Reading the interface of a minibinder for a Bacillales carrier domain

The binder covers a mostly helical patch on a carrier domain-containing protein from Bacillales. Phenylalanine, leucine, methionine and isoleucine side chains make this surface largely hydrophobic, while a serine and a lysine are among its polar features. Every structure and outcome here is computed, so each is a plausible estimate rather than a measurement.

The target sequence, which may be one domain of the protein, is: METTIAVKERLIEEKLIGFWNEILEQETIDTDSNFFDLGGNSLLAMQFIQMVKNNLGVRLPIKVMFEQSTIKELSVLIKQLDDMQKLS

The starting design, a helical minibinder of 93 residues, is: SRLRRQVMRGLGRIARRVDRLAEEHPELKDRLFAALDLAHDAAKAILAGDDAALRRIERRLRRIEREAPGPVAGLARAIRRFIRIHRRRARQQ

Here is the predicted structure of the unmutated complex.
């Protein structure tokens, strides 16, 4: 039985896979794969950040892409930041 | 490792400066983010001990410092300082 938190993180992962497919023109994305290893760069990272802001309402600073560069890591962080926004 | 954390904190500071500069100077956005890619490459080279890569990156940064508009040249100088600091730290391990 999955928890509500794990379900929400997986839904976020699915959205992020879609964003990366569009930006990186990759048909399949391993959620453990590093954005920059898949051909990303800093400008593409900014495009991704804008997509996250527009579609999920979460602002990611660019430095996050260098520290937490996989879909799994980003999904956890996005969930945490969304929760923090609701507390303020 | 301690070195990895120190290098990644330094890269984070450069990334924040790029964010601010790109907002202040939208016409320089592509150059500012290209320099950030160089800083990322330098961080990886420091952690891998790849001195040849660092020499190539430093040569390109010196060229940018001489030839680019002020904000990009200043960023290149900051990246070169980042390389000096963290190379020294890497050698002290």
């Amino acid at each position: 039985m999955e928890t509500t938190i794990a379900v929400k993180e997986r839904l976020i992962e699915e959205k992020l896979i879609g964003f990366w497919n569009e930006i990186l023109e990759q048909e399949t994305i391993d959620t453990d794969s590093n954005f920059f290893d898949l051909g990303g760069n800093s400008l593409l990272a900014m495009q991704f950040i804008q997509m996250v802001k527009n579609n999920l309402g979460v602002r990611l600073p660019i430095k996050v892409m260098f520290e937490q560069s996989t879909i799994k890591e980003l999904s956890v962080l996005i969930k945490q930041l969304d929760d923090m926004q609701k507390l303020s | 490792s301690r070195l990895r954390r120190q290098v990644m904190r330094g890269l984070g500071r450069i990334a924040r400066r790029v964010d601010r500069l790109a907002e202040e100077h939208p016409e320089l956005k592509d150059r500012l983010f290209a320099a950030l890619d160089l800083a990322h490459d330098a961080a990886k080279a420091i952690l891998a001990g790849d001195d040849a890569a660092l020499r190539r990156i430093e040569r390109r940064l010196r060229r940018i410092e001489r030839e680019a508009p002020g904000p990009v040249a200043g960023l290149a100088r900051a990246i070169r300082r980042f390389i000096r600091i963290h190379r020294r730290r890497a050698r002290q391990q």

Each mutant is made from the current lead, meaning the best design so far, and is compared with it. All substitutions are in the binder.

What happens when the starting design takes p.Ala15Gly and p.His40Tyr? Ala15, in the binder's first helix, rests against target Lys63 and Phe66, while His40, in the second, meets target Phe36 and Phe66. The mutant is expected to be a much weaker binder, and it has no reliable bound structure. Glycine may loosen the helix, or tyrosine may crowd the two rings.

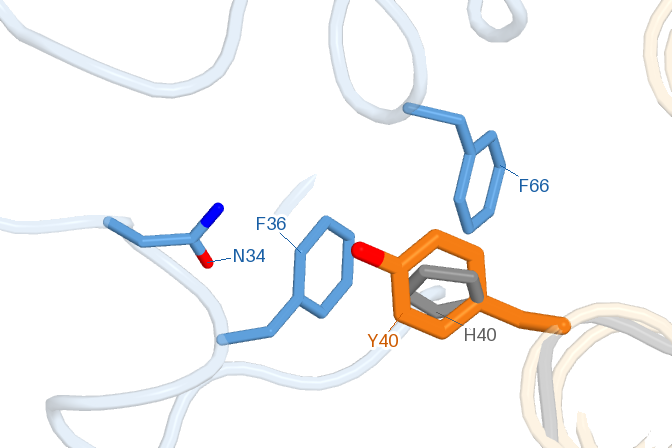
The p.His40Tyr substitution is overlaid on the starting pose, with the old side chain gray, the new one orange, and target Asn34, Phe36 and Phe66 blue. Throughout, dashed lines are the polar contacts of just the one model drawn; the discussion ignores those that don't recur across predictions.

How do p.Phe33Val and p.Leu36Glu affect the second helix? Binder Phe33 covers target Ser42, Leu43 and Met46, and binder Leu36 leans on target Phe66. A much weaker binder is expected here too, and its position on the target is uncertain. Burying a carboxylate beside a phenylalanine is a likely cost, though valine may contribute.

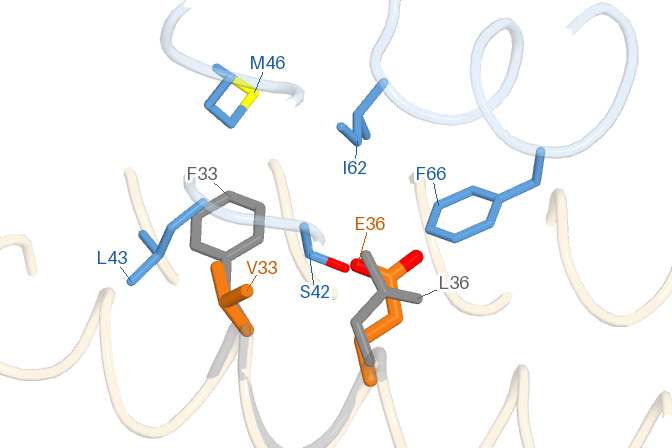
Overlaid on the starting pose, p.Phe33Val and p.Leu36Glu appear with target Ser42, Leu43, Met46 and Phe66.

What comes of p.Asp19Glu with p.Ala34Gly? Asp19, in the first helix, touches target Ile62, whereas Ala34 has no lasting contact. This mutant is expected to be a much stronger binder and becomes the current lead. Glu19 still touches Ile62 and Gly34 gains no partner, so their contacts do not explain the gain. Glutamate's extra methylene might let it pack while holding its charge farther from the isoleucine, but neither substitution is tested alone.

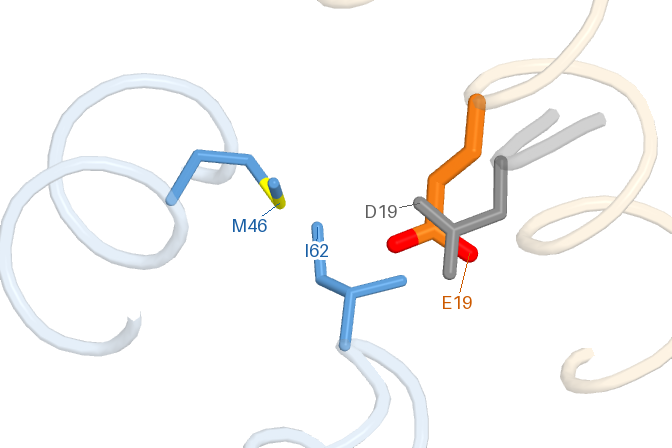
The p.Asp19Glu substitution is shown beside target Met46 and Ile62.

How does the new lead respond to p.Asp30Ser and p.Leu36Val? Asp30 only grazes target Leu43, while Leu36 now sits against target Ser42 and Phe66. The result is expected to be a weaker binder. Ser30 makes no regular contact, and Val36 keeps Phe66 but loses Ser42, suggesting that valine is too short to span both.

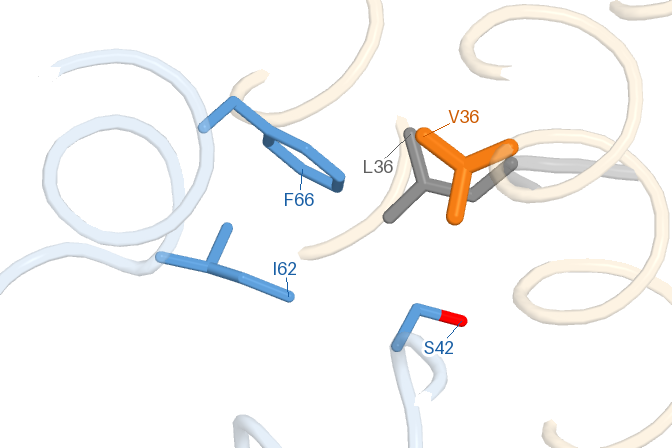
Target Ser42, Ile62 and Phe66 are drawn around p.Leu36Val.

What about p.Asp30Ile with p.Phe33Leu? Asp30 lies at the edge of target Leu43. Phe33 contacts target Ser42, Leu43, Met46 and Ile62, and its backbone forms a hydrogen bond with Ser42. The mutant is expected to be a comparable binder, so the lead stays. Ile30 merely brushes Leu43, and Leu33 gives up Ile62 and the hydrogen bond. Elsewhere, binder Arg16 reaches target Lys63 and binder Leu36 reaches Ile62, while binder Lys29 leaves Leu43. These shifts may cancel out.

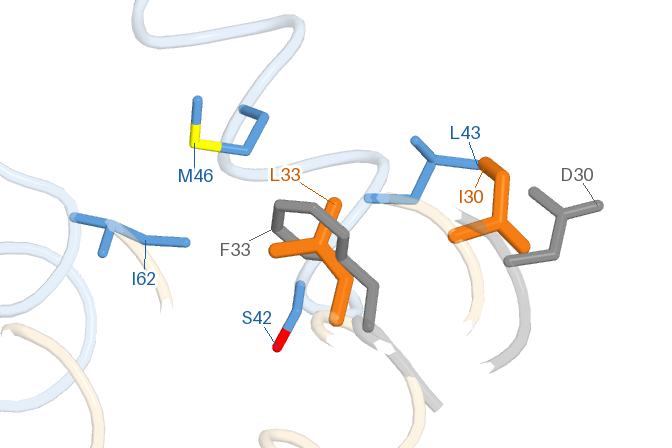
Both p.Phe33Leu and p.Asp30Ile are shown with target Ser42, Leu43, Met46 and Ile62.

What follows from p.Phe33Ser and p.Arg80Leu? The first removes the ring lying over target Ser42, Leu43, Met46 and Ile62, and the second changes a fourth-helix residue outside the interface. Expected binding is about the same, and neither is kept. Ser33 still meets Ser42, Leu43 and Met46, and binder Lys29 now touches Met46 too. A large ring at position 33 therefore seems dispensable.

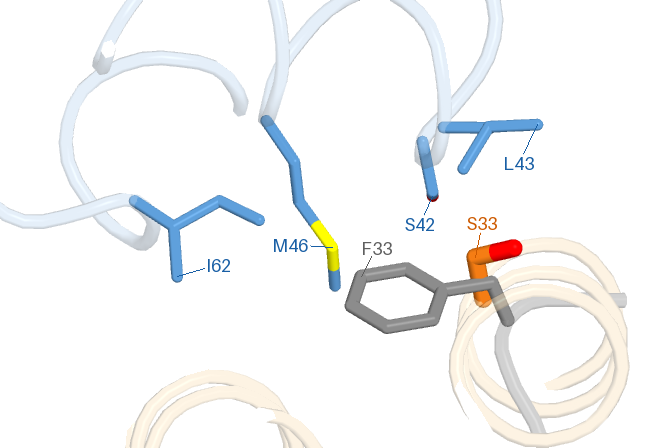
The p.Phe33Ser substitution faces target Ser42, Leu43, Met46 and Ile62.

How do p.Leu36Phe and p.His40Asp fare together? Binder Leu36 and His40 share target Phe66, with the leucine also touching target Ser42 and the histidine target Phe36. This is expected to be a far weaker binder, with no dependable placement on the target. Aspartate would put a charge against aromatic rings, and a phenylalanine may not fit the leucine's space.

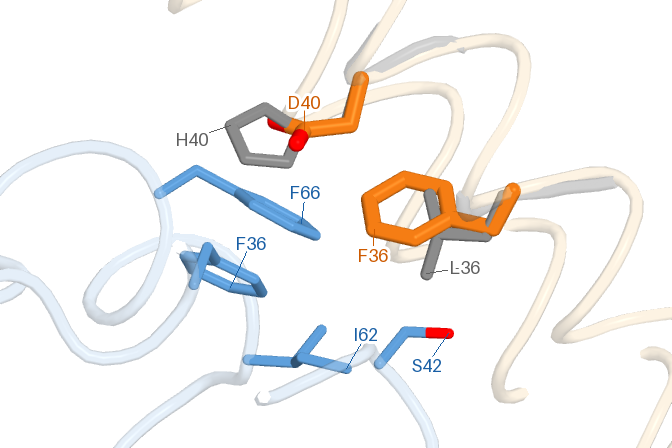
Overlaid on the lead's pose, p.Leu36Phe and p.His40Asp appear with target Phe36, Ser42, Ile62 and Phe66.

What do p.Glu19Ser and p.Leu36Met change? Glu19 lies along target Ile62, and Leu36 spans target Ser42 and Phe66. They are expected to give a weaker binder. Met36 retains both partners, but Ser19 only skims target Met46 and Ile62, and binder Met8 loses Phe66. Serine probably lacks the reach of glutamate, although methionine could also disturb the packing around Phe66.

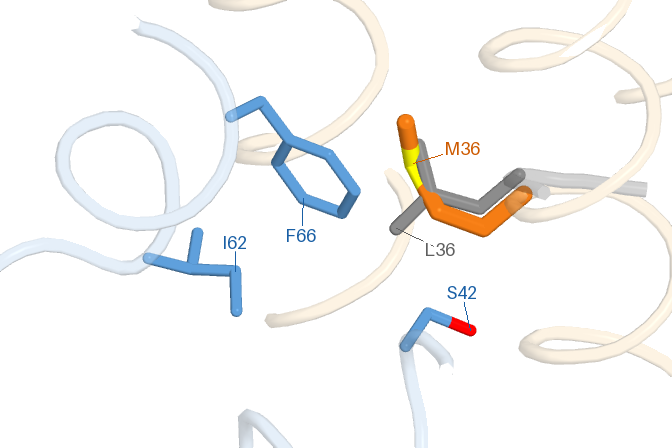
The p.Leu36Met substitution is drawn with target Ser42, Ile62 and Phe66.

What is the effect of p.Glu19Tyr with p.His40Met? These replace the glutamate on target Ile62 and the histidine against target Phe36 and Phe66. The expectation is a much weaker binder. No trustworthy complex emerges, so the cause is open: tyrosine may be too bulky, or a flexible methionine may be a poor replacement for a flat ring.

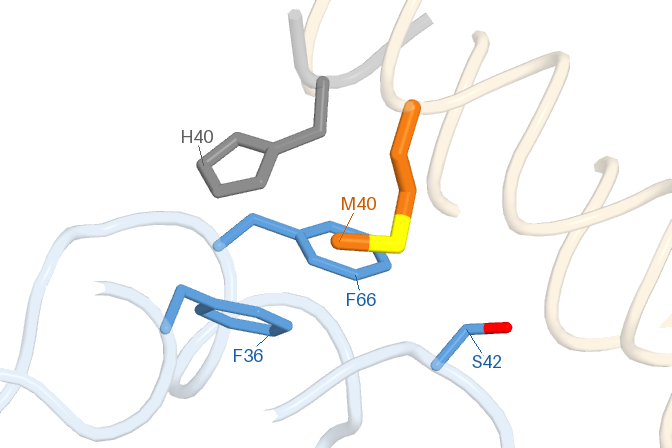
Target Phe36, Ser42 and Phe66 are shown near p.His40Met.

Where do p.Ala15Val and p.Phe33Gln take the design? In the current lead, Ala15 lightly touches target Ile62 and Phe66, and Phe33 covers target Ser42, Leu43, Met46 and Ile62. The mutant is expected to be a far weaker binder, and its contacts cannot be assigned reliably. Since position 33 tolerates polar serine, suspicion falls on the branched valine, which could hold the first helix off the target. Glutamine is not ruled out.

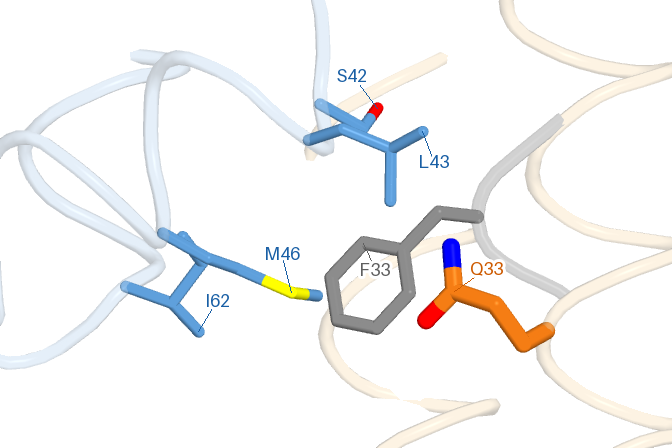
The p.Phe33Gln substitution appears beside target Ser42, Leu43, Met46 and Ile62.

What happens with p.Ala22Val and p.Phe33Ala? Ala22, in the first helix, has no regular partner, while Phe33 occupies the patch around target Met46. The pair is expected to make a stronger binder, and this mutant becomes the current lead. Ala33 keeps target Ser42, Leu43 and Met46, and both Val22 and binder Lys29 gain contact with Met46. Removing the ring while enlarging position 22 plausibly lets the two helices settle around the methionine.

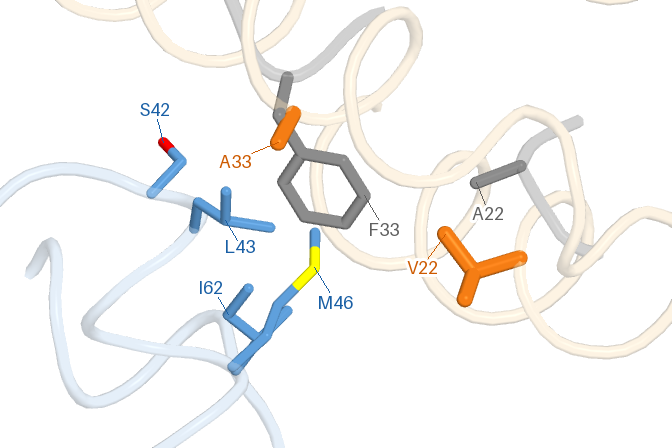
Both p.Phe33Ala and p.Ala22Val are drawn with target Ser42, Leu43, Met46 and Ile62.

How does this lead take p.Arg16Asp and p.Asp30Val? Arg16 has no steady partner here, though in the starting design it lies close to the similarly charged target Lys63. Asp30 just reaches target Leu43. A stronger binder is expected, and both substitutions pass into the current lead. Asp16 rests against Lys63 and forms a salt bridge with it, while Val30 remains marginal. The charge reversal is the likelier cause, though it is not isolated, and the gain comes despite binder Glu19 losing a hydrogen bond to the backbone of target Ile62.

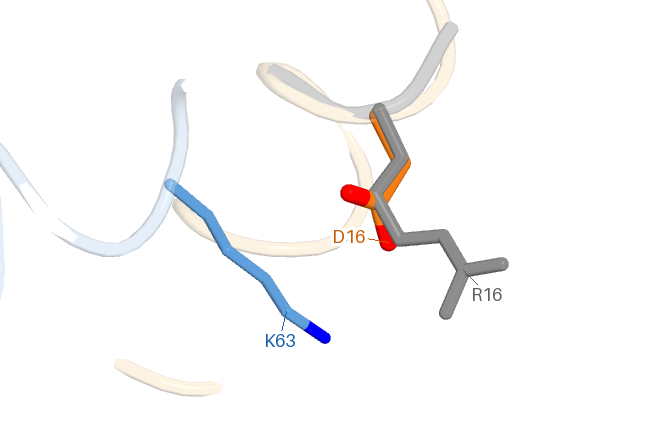
The p.Arg16Asp substitution is shown with target Lys63.

What if p.Glu19Tyr is paired with p.Leu36Met? Glu19 touches target Ile62, and Leu36 now contacts target Ser42, Ile62 and Phe66. This mutant is expected to be a much weaker binder. Tyr19 spreads over target Met46, Ile49 and Ile62, but Met36 loses Ile62. Binder Asp16 also loses its salt bridge, Met8 its contact with Phe66, and Ala33 its contact with Met46. The large ring may win local contacts by displacing the rest of the binder.

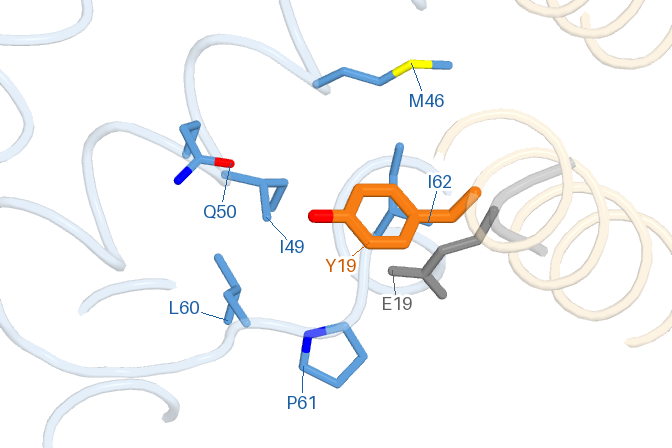
The p.Glu19Tyr substitution appears among target residues including Met46, Ile49 and Ile62.

How do p.Gly12Ala and p.His40Phe compare with the lead? Gly12, in the first helix, grazes target Lys63, and His40 meets target Phe36 and Phe66. A weaker binder is the expected result. Ala12 makes fuller contact with Lys63 and Phe40 keeps both aromatic partners, yet binder Met8 comes away from Phe66. Added bulk at either position may shift an already close fit.

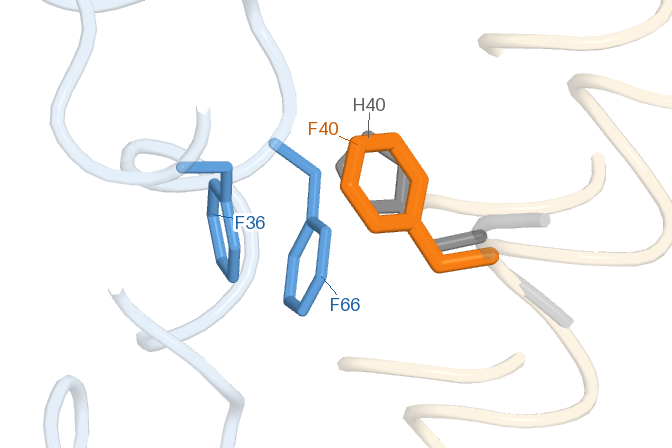
Target Phe36 and Phe66 are drawn beside p.His40Phe.

What results from p.Glu19Arg and p.Leu36Pro? Both original residues touch target Ile62, and the leucine also meets target Ser42 and Phe66. The mutant is expected to be a far weaker binder, without a credible docked arrangement. Proline lacks the backbone NH needed for helical hydrogen bonding and probably distorts the second helix, while arginine may be repelled by target Lys63.

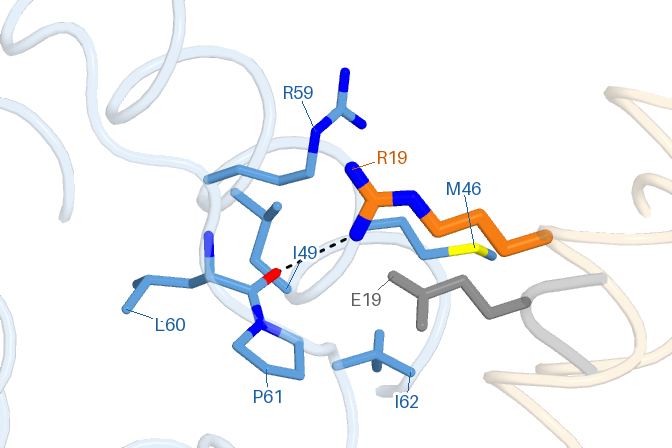
The p.Glu19Arg substitution is shown with target residues including Met46, Arg59 and Ile62.

What do p.Ala33Tyr and p.Leu36Ile do? Ala33 sits against target Ser42, Leu43 and Met46, and Leu36 against target Ser42, Ile62 and Phe66. Together they are expected to yield a much weaker binder. Ile36 keeps the same partners, while Tyr33 trades Ser42 for Ile62. Binder Glu19 gains target Pro61 and a hydrogen bond to the Ile62 backbone, but binder Ala15 loses Phe66 and Lys29 loses Leu43 and Met46. Earlier leads accommodate phenylalanine at 33, so size alone is an incomplete explanation. The hydroxyl, crowding with Val22 or isoleucine's branching could each matter.

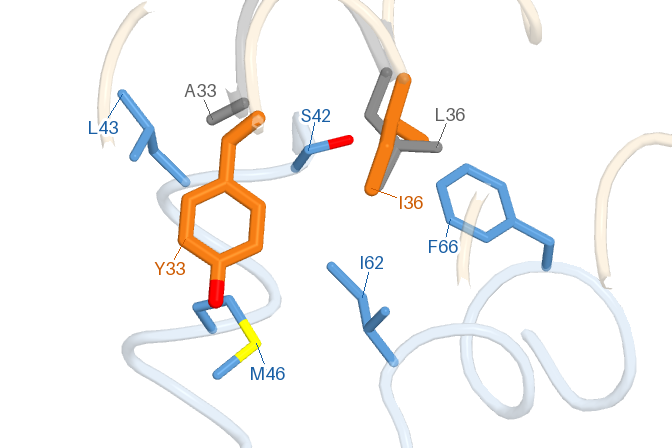
Both p.Ala33Tyr and p.Leu36Ile appear with target Ser42, Leu43, Met46, Ile62 and Phe66.

The best design overall carries p.Arg16Asp, p.Asp19Glu, p.Ala22Val, p.Asp30Val, p.Phe33Ala and p.Ala34Gly. Its interface is modelled with confidence, and it is expected to be a much stronger binder than the starting design. Its sequence is: SRLRRQVMRGLGRIADRVERLVEEHPELKVRLAGALDLAHDAAKAILAGDDAALRRIERRLRRIEREAPGPVAGLARAIRRFIRIHRRRARQQ

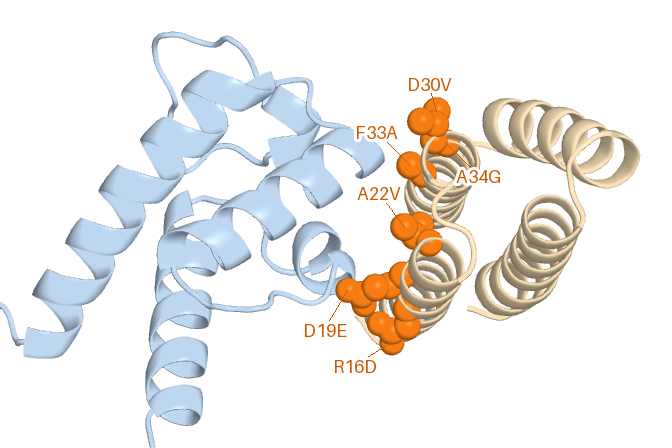
The whole final complex is shown with the target pale blue, the binder pale orange and the side chains that differ from the start as orange spheres.

What does this target want from a binder? The predictions favor close packing around target Phe66, supplied by binder Met8, Leu11, Ala15, Leu36 and His40. Every mutant that replaces Ala15, Leu36 or His40 is expected to be a weaker binder, although each carries a second substitution. That points to a small side chain at 15, leucine at 36 and histidine at 40.

The predictions also favor acidic residues around this core: Asp16 pairs with target Lys63, Glu19 lies along target Ile62, and Asp37, which is never varied, forms hydrogen bonds with target Ser42. Over target Leu43 and Met46, binder position 33 accepts several side chains and does best as alanine paired with Val22, with Lys29 packing alongside. The changes to avoid appear to be charge or proline at 36, charge at 40, and tyrosine at 19, 33 or 40, since extra contacts in one place can come with losses across the rest of the interface.